# Shaping a nanobody around a loop of CusF

A phenylalanine sits in a loop of CusF, a copper and silver efflux protein from Gammaproteobacteria, offering its greasy ring to a binding partner. This run began with a 124-residue nanobody modelled against that loop and a neighbouring one. Every structure and every effect on binding came from computation, and none was measured.

Target: MKNTFVRFAAVAALSLAAITAQATVNTYQAHGSVVAVNAADQTITVKQDAVSELGWPARTFTYKANGSNVLNGIEAGQTVDVKFTSSNTFNANAHFVTPVSQ

Starting nanobody: QVQLVESGGGLVQAGGSLRLSCAASGRTSGIYDMGWFRQAPGKEREFVAAIRWSSGSTYYADSVKGRFTISRDNAKNTVYLQMNSLKPEDTAVYYCAAVVVETSGGSSEFIEYWGQGTQVTVSS

Co-folded model of the target and the binder:
């Protein structure tokens, strides 16, 4: 899977870029440990490794879950992969949170 | 450490304008993104706008596109939020935030910093 964060569209064709109103939005993965899950806010806080595809260093970050079932079965202390979308470093939507070996 | 101080909040009639400022001080060389969030009473804090410090690229929540403009003054380490065509639903405490790259012992990390907020009240 080619995970490239492209803010200015991936398509070089002049007419296709003009017809497509939207830049390509890539999905990225982060790996880390769950610090907290807030079911009421639908958020998950992850102490995550660097995201090399984006050149982001390590951080502790809180994702908004993109759907009520994204956080099902996820608990603090688990090691997870987070599949997310983001256009800036302040907010990101977690689309999948997958426990990995503890 | 980075400190963020917001100013420019106040009371304004619907349809009016306000300009918020947020000055960053301290170890500001690693500023990566700066932005604004807001929180109305009884609601979750929500994203409003952000600016990539290096490029000046801007990002807006859909609810404010076309009405709010984020801008920066790199020399003053200050971010601004120009709020036009204000509506009662824009009433909230507005928080400045920064994401900063900090290096310690050869490792880098993104660290988030938050201001204490400034109240914006839009009367009908």
């Amino acid at each position: 899977m080619k995970n490239t964060f492209v803010r200015f569209a991936a398509v070089a064709a002049l007419s296709l870029a003009a017809i497509t109103a939207q830049a390509t939005v890539n999905t990225y993965q982060a790996h880390g440990s769950v610090v907290a899950v807030n079911a009421a806010d639908q958020t998950i806080t992850v102490k995550q490794d660097a995201v090399s595809e984006l050149g982001w260093p390590a951080r502790t970050f809180t994702y908004k879950a993109n759907g009520s079932n994204v956080l099902n079965g996820i608990e603090a202390g688990q090691t997870v992969d987070v599949k997310f979308t983001s256009s800036n470093t302040f907010n990101a939507n977690a689309h999948f949170v997958t426990p990995v070996s503890q | 450490q980075v400190q963020l101080v917001e100013s420019g909040g106040g009371l304004v009639q619907a349809g009016g304008s306000l300009r918020l400022s947020c000055a960053a001080s301290g170890r500001t060389s690693g500023i990566y993104d700066m932005g604004w969030f807001r929180q109305a009473p009884g609601k979750e804090r929500e994203f409003v706008a952000a600016i990539r410090w290096s490029s000046g690229s801007t990002y807006y929540a859909d609810s404010v596109k076309g009405r709010f403009t984020i801008s920066r003054d790199n020399a003053k380490n200050t971010v601004y939020l120009q709020m036009n065509s204000l509506k009662p639903e824009d009433t909230a405490v507005y928080y400045c935030a920064a994401v900063v790259v900090e290096t310690s012992g050869g490792s880098s990390e993104f660290i988030e910093y938050w201001g204490q907020g400034t109240q914006v009240t839009v009367s009908s």

Numbering runs sequentially along each chain, with no antibody scheme. At the start, the nanobody's Asp33, Phe37, Ala50, Ala97 and Val99 surrounded that ring, the target's Phe90. Each round mutated the incumbent, the best nanobody so far.

## Round 1: p.Ala98Val and p.Phe110Val

Together, p.Ala98Val and p.Phe110Val were predicted to underperform the starting design. In CDR3, Ala98 had only grazed the target's Phe90, whereas Phe110 had lain against its Trp56, Pro57, Arg59 and Thr89 and shared a backbone hydrogen bond with its Ala58. The variant could not be placed reliably. Valine probably covers too little of that surface, though either mutation could be responsible.

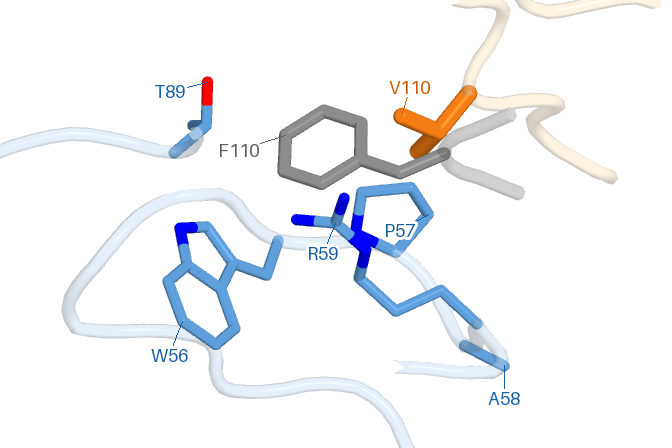
Close-up of p.Phe110Val, old side chain gray and new orange, with the target's Trp56, Pro57, Ala58, Arg59 and Thr89 in blue. Here and below, any dashes link polar atoms that lie close in one sampled model; the text goes by what most predictions agree on, which may be fewer bonds.

## Round 2: p.Gly35Val and p.Glu112Asp

Applied to the same nanobody, p.Gly35Val and p.Glu112Asp yielded a looser predicted binder. Gly35 in CDR1 had brushed the target's Phe90, and Glu112 in CDR3 had formed a salt bridge with its Arg59. No dependable binding arrangement emerged. Valine may crowd the ring, or the shorter aspartate may fall short of the arginine.

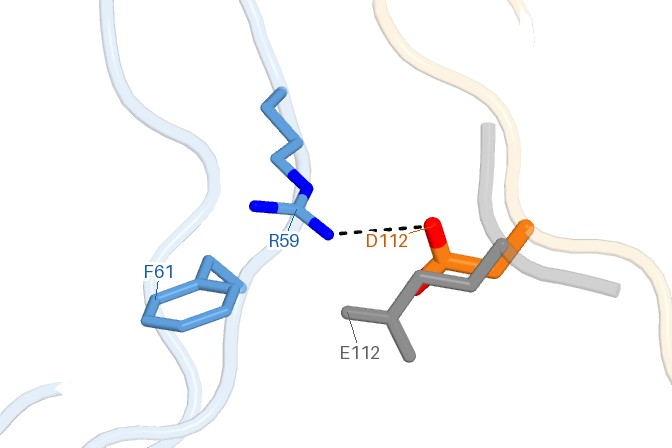
Position 112, with p.Glu112Asp, beside the target's Arg59 and Phe61.

## Round 3: p.Val99Ile

On this prediction, p.Val99Ile would make binding weaker. Val99 in CDR3 had rested against the target's Thr89 and Phe90. Isoleucine adds just one carbon, yet the model no longer settled on a complex, and the contacts do not say why.

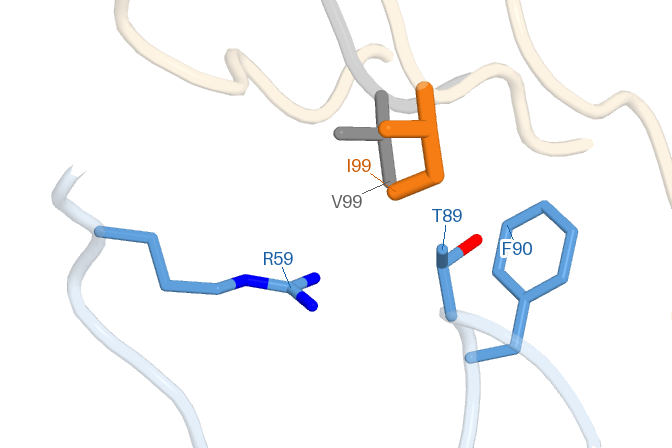
The p.Val99Ile site with the target's Arg59, Thr89 and Phe90.

## Round 4: p.Ser108Arg and p.Phe110Ile

The CDR3 pair p.Ser108Arg and p.Phe110Ile fell far below the incumbent in predicted binding. Ser108 had touched the target's Pro57, which also lay against the nanobody's Phe110. The new placement was uncertain. A long, charged arginine seems a poor partner for proline, and isoleucine lacks phenylalanine's flat face.

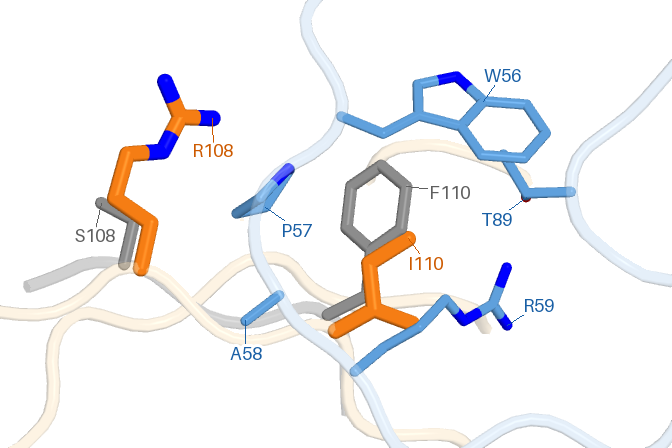
The p.Phe110Ile and p.Ser108Arg variant laid onto the earlier pose, near the target's Trp56 to Arg59 and Thr89.

## Round 5: p.Asp33Thr and p.Val99Ile

Combining p.Asp33Thr with p.Val99Ile gave a tighter predicted binder, which became the incumbent. Asp33 in CDR1 had hydrogen-bonded to the target's Thr89, including its backbone. Thr33 gave up the backbone bond but still hydrogen-bonded to that residue, and both Thr33 and Ile99 nestled against the target's Thr89 and Phe90.

Elsewhere, framework Phe47 met the target's Asn88, and framework Glu44 no longer sat near the like-charged target Asp41. The nanobody also lost Phe110's backbone bond and Glu112's salt bridge. Since Ile99 alone had done worse, Thr33 appears to have mattered, perhaps by removing a charge beside the target's Phe90, but it was never tried alone.

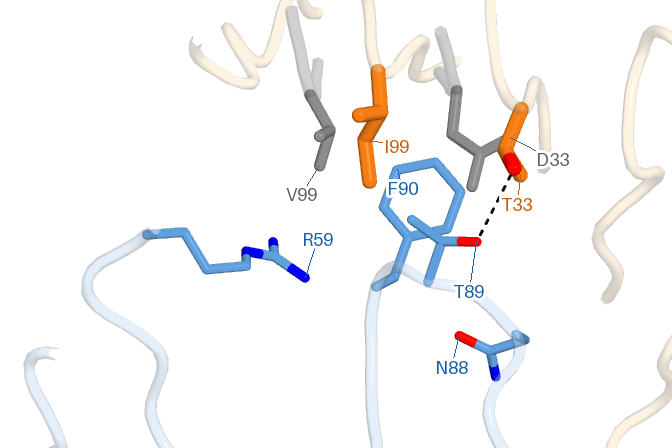
The p.Asp33Thr and p.Val99Ile sites with the target's Arg59, Asn88, Thr89 and Phe90.

## Round 6: p.Glu109Trp and p.Glu112Trp

By the model's estimate, p.Glu109Trp and p.Glu112Trp would weaken binding greatly. These CDR3 glutamates had only skimmed the target's Pro57 and Arg59, respectively, and with tryptophans there the complex became ill-defined. Two bulky rings may have disturbed the loop that presents the nanobody's Phe110.

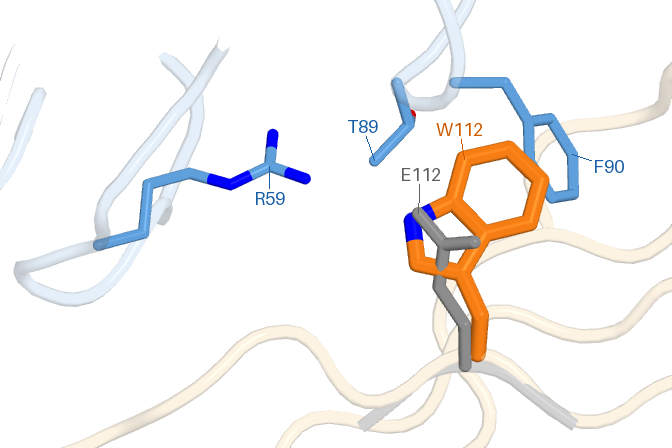
The p.Glu112Trp side chain laid onto the earlier pose, with the target's Arg59, Thr89 and Phe90.

## Round 7: p.Tyr32Phe

In the prediction, p.Tyr32Phe outperformed the incumbent and replaced it. Tyr32 in CDR1 had hydrogen-bonded to the backbone of the target's Leu54 while leaning on its Trp56 and Thr89. Phe32 lost the bond, kept the packing and added the target's Gly55. Removing the hydroxyl plausibly let the ring sit more snugly.

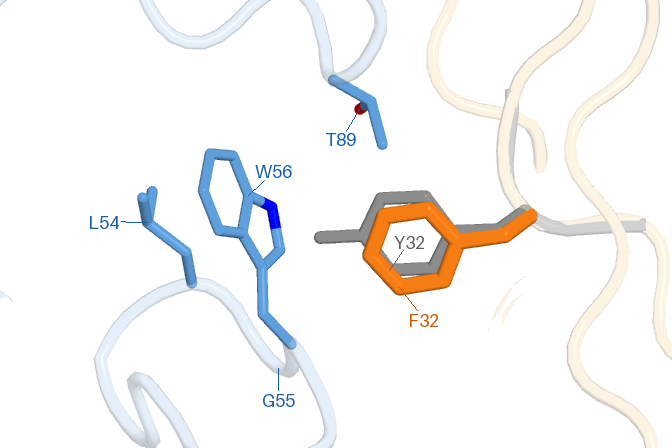
Close-up of p.Tyr32Phe among the target's Leu54, Gly55, Trp56 and Thr89.

## Round 8: p.Arg52His and p.Ala97Val

Introducing p.Arg52His and p.Ala97Val produced a much looser binder in the model. Arg52 in CDR2 had hydrogen-bonded to the backbone of the target's Leu54, which the shorter histidine hardly reached. In CDR3, Val97 touched the target's Phe90 as alanine had. The lost bond, crowding of the ring, or both could explain the drop.

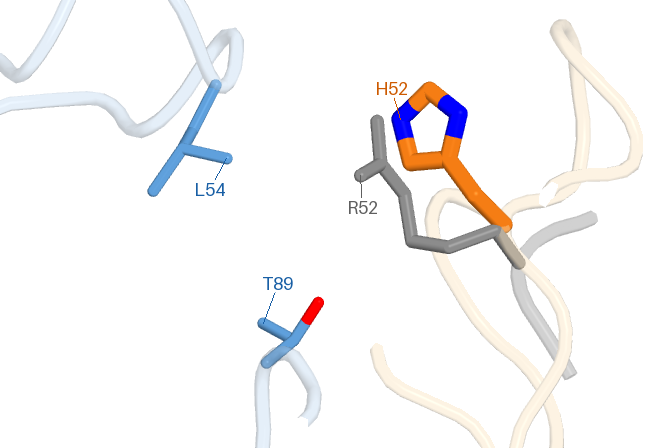
Position 52, with p.Arg52His, beside the target's Leu54 and Thr89.

## Round 9: p.Arg52Asp and p.Phe110Met

With p.Arg52Asp and p.Phe110Met, binding was expected to be far weaker. Asp52 lost the bond to the target's Leu54 and merely grazed its Thr89. Met110 kept phenylalanine's packing partners and regained the backbone bond to the target's Ala58.

The nanobody's Phe47 and Val101 picked up the target's Asn91 and Pro57, respectively. However, its Phe32 left the target's Gly55, its Thr33 lost the hydrogen bond to the target's Thr89, and its Glu44 again approached the target's Asp41. The nanobody seems to have shifted at the expense of CDR1.

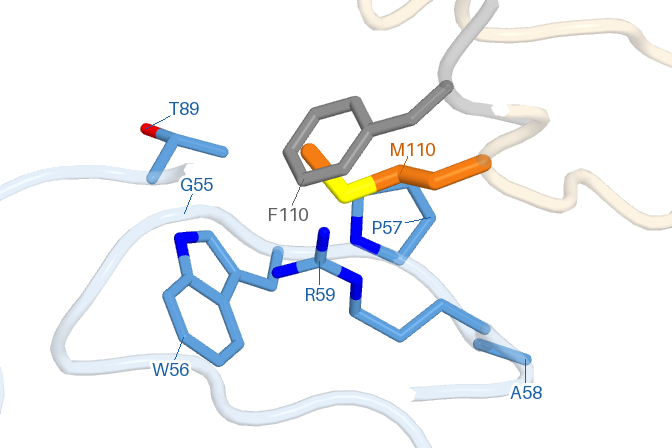
The p.Phe110Met site against the target's Gly55 to Arg59 and Thr89.

## Round 10: p.Thr33Leu

Alone, p.Thr33Leu badly underperformed the incumbent in predicted binding. Thr33 had combined a hydrogen bond to the target's Thr89 with packing there and on Phe90. Leucine is larger and has no hydroxyl, either of which could explain why no convincing complex formed.

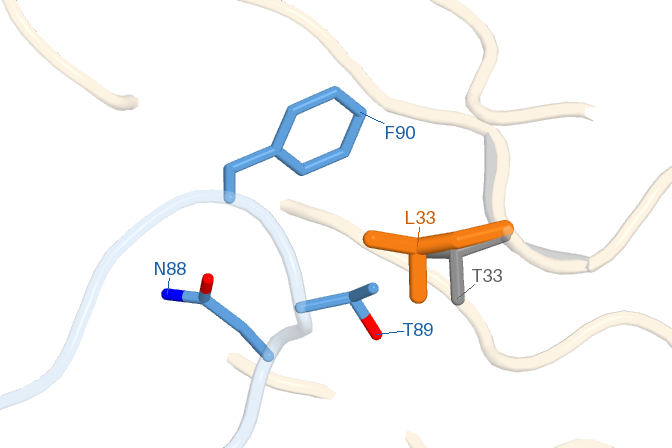
The p.Thr33Leu variant laid onto the earlier pose, beside the target's Asn88, Thr89 and Phe90.

## Round 11: p.Thr33Leu and p.Ile99Thr

Pairing p.Thr33Leu with p.Ile99Thr yielded a far looser predicted binder. Both positions had touched the target's Thr89 and Phe90, and the variant had no trustworthy placement. Moving the hydroxyl to position 99 did not rescue Leu33, so the round says little about Thr99 itself.

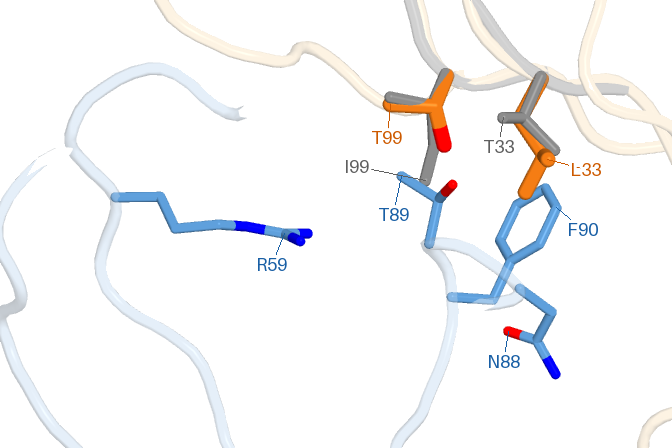
The p.Thr33Leu and p.Ile99Thr variant laid onto the earlier pose, with the target's Arg59, Asn88, Thr89 and Phe90.

## Round 12: p.Tyr59His and p.Glu109Ile

On this prediction, p.Tyr59His and p.Glu109Ile would leave binding about the same, so the incumbent stayed. The nanobody's His59, in CDR2, lay against the target's Ser87 and Asn88 just as tyrosine had. Ile109, like glutamate, scarcely met the target's Pro57. Both positions appear to allow some latitude.

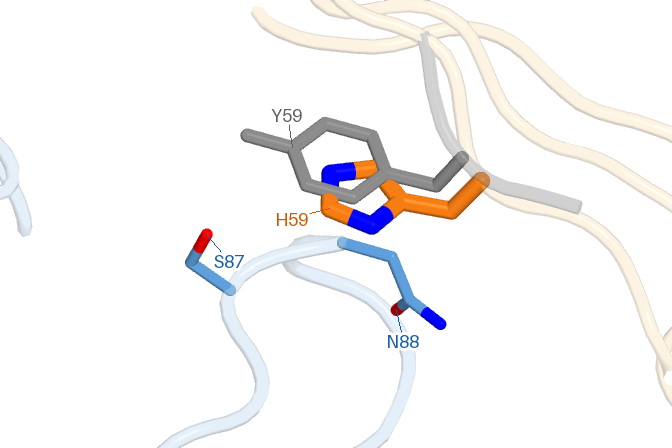
The nanobody's p.Tyr59His site with the target's Ser87 and Asn88.

## Round 13: p.Ile99Ser and p.Phe110Arg

The modelled binding of p.Ile99Ser with p.Phe110Arg trailed the incumbent's by a wide margin. Ile99 had covered the target's Thr89 and Phe90, and Phe110 its Trp56, Pro57, Arg59 and Thr89. The model found no firm arrangement. Both greasy side chains had turned polar, and Arg110 might also repel the target's Arg59.

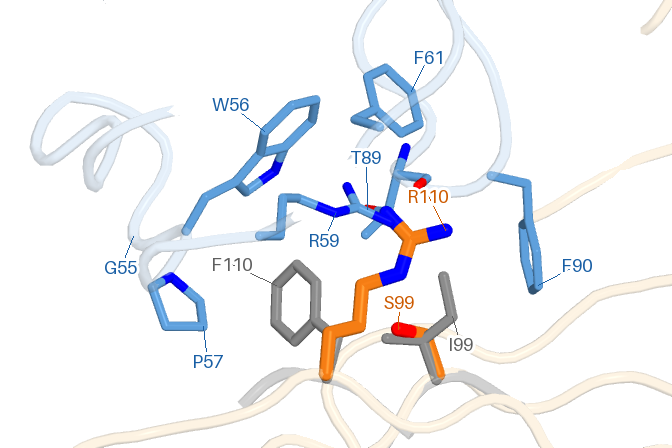
The p.Phe110Arg and p.Ile99Ser variant laid onto the earlier pose, near the target's Trp56, Pro57, Arg59, Thr89 and Phe90.

## Round 14: p.Phe32Leu

Applied alone, p.Phe32Leu gave a much looser predicted binder. Phe32 had spanned the target's Gly55, Trp56 and Thr89, while the leucine variant could not be positioned with confidence. Tyrosine and phenylalanine had both supported a complex, suggesting that this spot needs a flat ring as well as hydrophobicity.

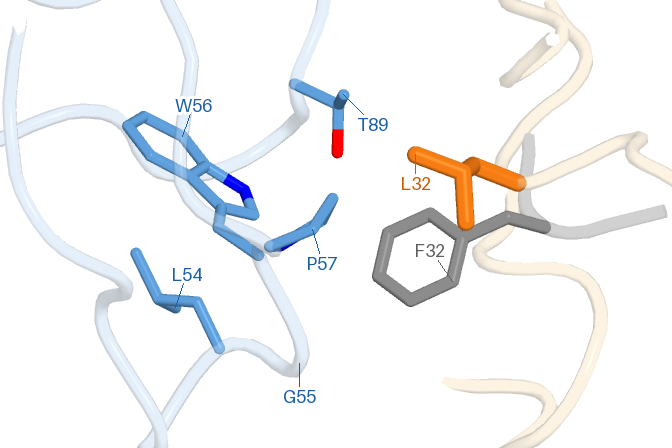
Close-up of p.Phe32Leu with the target's Leu54 to Pro57 and Thr89.

## Round 15: p.Ser55Gly and p.Ser108Pro

According to the model, p.Ser55Gly and p.Ser108Pro would make binding stronger, and both were carried forward. The nanobody's position 55, in CDR2, had no lasting target contact before or after. Pro108 touched the target's Pro57, as serine had, so the contacts do not explain the gain. Proline may stiffen CDR3, or glycine may ease a turn in CDR2.

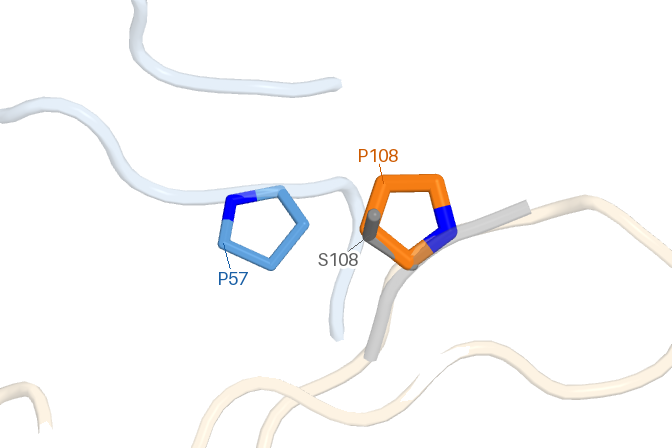
The p.Ser108Pro site next to the target's Pro57.

## Round 16: p.Arg52Phe and p.Pro108Ile

Predicted binding for p.Arg52Phe with p.Pro108Ile was far poorer than the incumbent's. By now Arg52 only brushed the target's Leu54 and Thr89, while Pro108 rested on its Pro57. The variant's placement was unreliable. A rigid ring may not fit where flexible arginine did, or isoleucine may have reshaped CDR3.

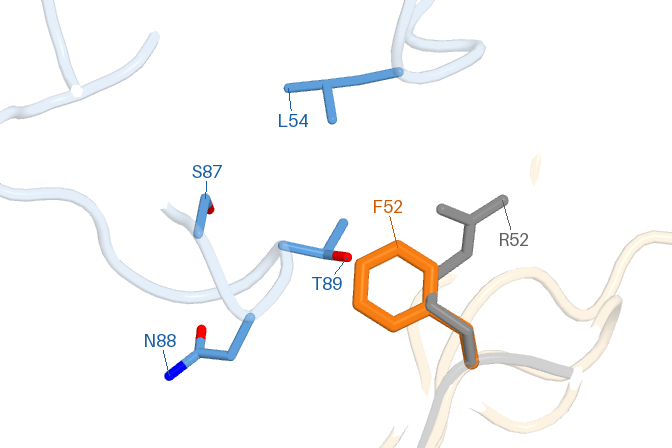
The p.Arg52Phe side chain laid onto the earlier pose, near the target's Leu54, Ser87, Asn88 and Thr89.

## Round 17: p.Ala97Tyr

Adding p.Ala97Tyr yielded a far looser binder in the prediction. Ala97's methyl group had touched the target's Phe90, and with tyrosine no credible complex appeared. The large side chain probably took up the space that ring needs, consistent with the poor showing of the Val97 pair.

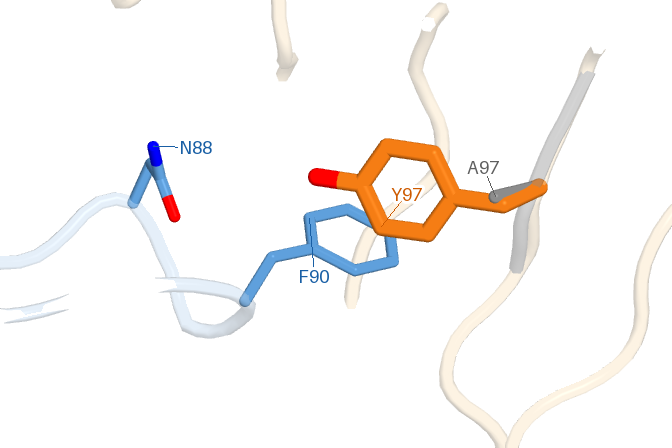
The p.Ala97Tyr variant laid onto the earlier pose, beside the target's Asn88 and Phe90.

## What CusF wants from a binder

The best design came from round 15 and carried p.Tyr32Phe, p.Asp33Thr, p.Ser55Gly, p.Val99Ile and p.Ser108Pro. Its predicted binding was far better than the starting nanobody's, although confidence in the modelled interface was only moderate.

Final nanobody: QVQLVESGGGLVQAGGSLRLSCAASGRTSGIFTMGWFRQAPGKEREFVAAIRWSGGSTYYADSVKGRFTISRDNAKNTVYLQMNSLKPEDTAVYYCAAIVVETSGGSPEFIEYWGQGTQVTVSS

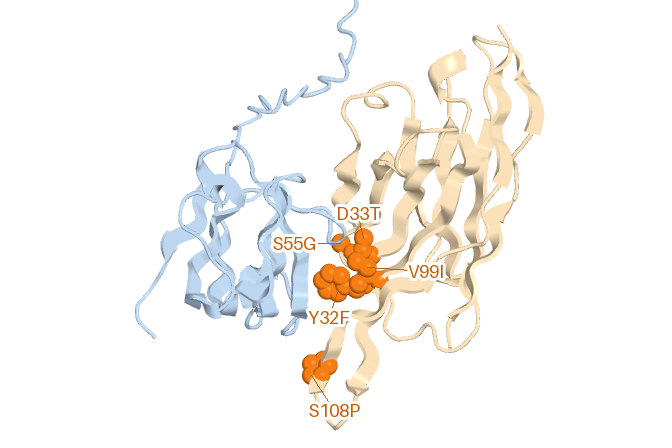
The final complex, with the target pale blue, the nanobody pale orange and the side chains that differ from the start as orange spheres.

The predictions favor a mostly hydrophobic pocket for the target's Phe90, lined by the nanobody's Thr33, Phe37, Ala50, Ala97 and Ile99. Position 97 should stay small, and position 33 did best as a compact, neutral residue able to hydrogen-bond to the target's Thr89. Ile99 was favored only in company with Thr33.

Around the target's Trp56 and Pro57, the predictions favor phenylalanines at nanobody positions 32 and 110, plus Pro108, which arrived together with the nanobody's Gly55. The nanobody's Phe47 and Tyr59 cover the target's Asn88, and histidine also appeared acceptable at 59.

The predictions argue against leucine at nanobody positions 32 or 33, bulk at 97, and paired tryptophans at 109 and 112. Every variant that replaced the nanobody's Arg52 or Phe110 also did worse, though always with a second mutation present. Overall, they favor close-fitting side chains on these two target loops, even at the cost of a salt bridge or some hydrogen bonds.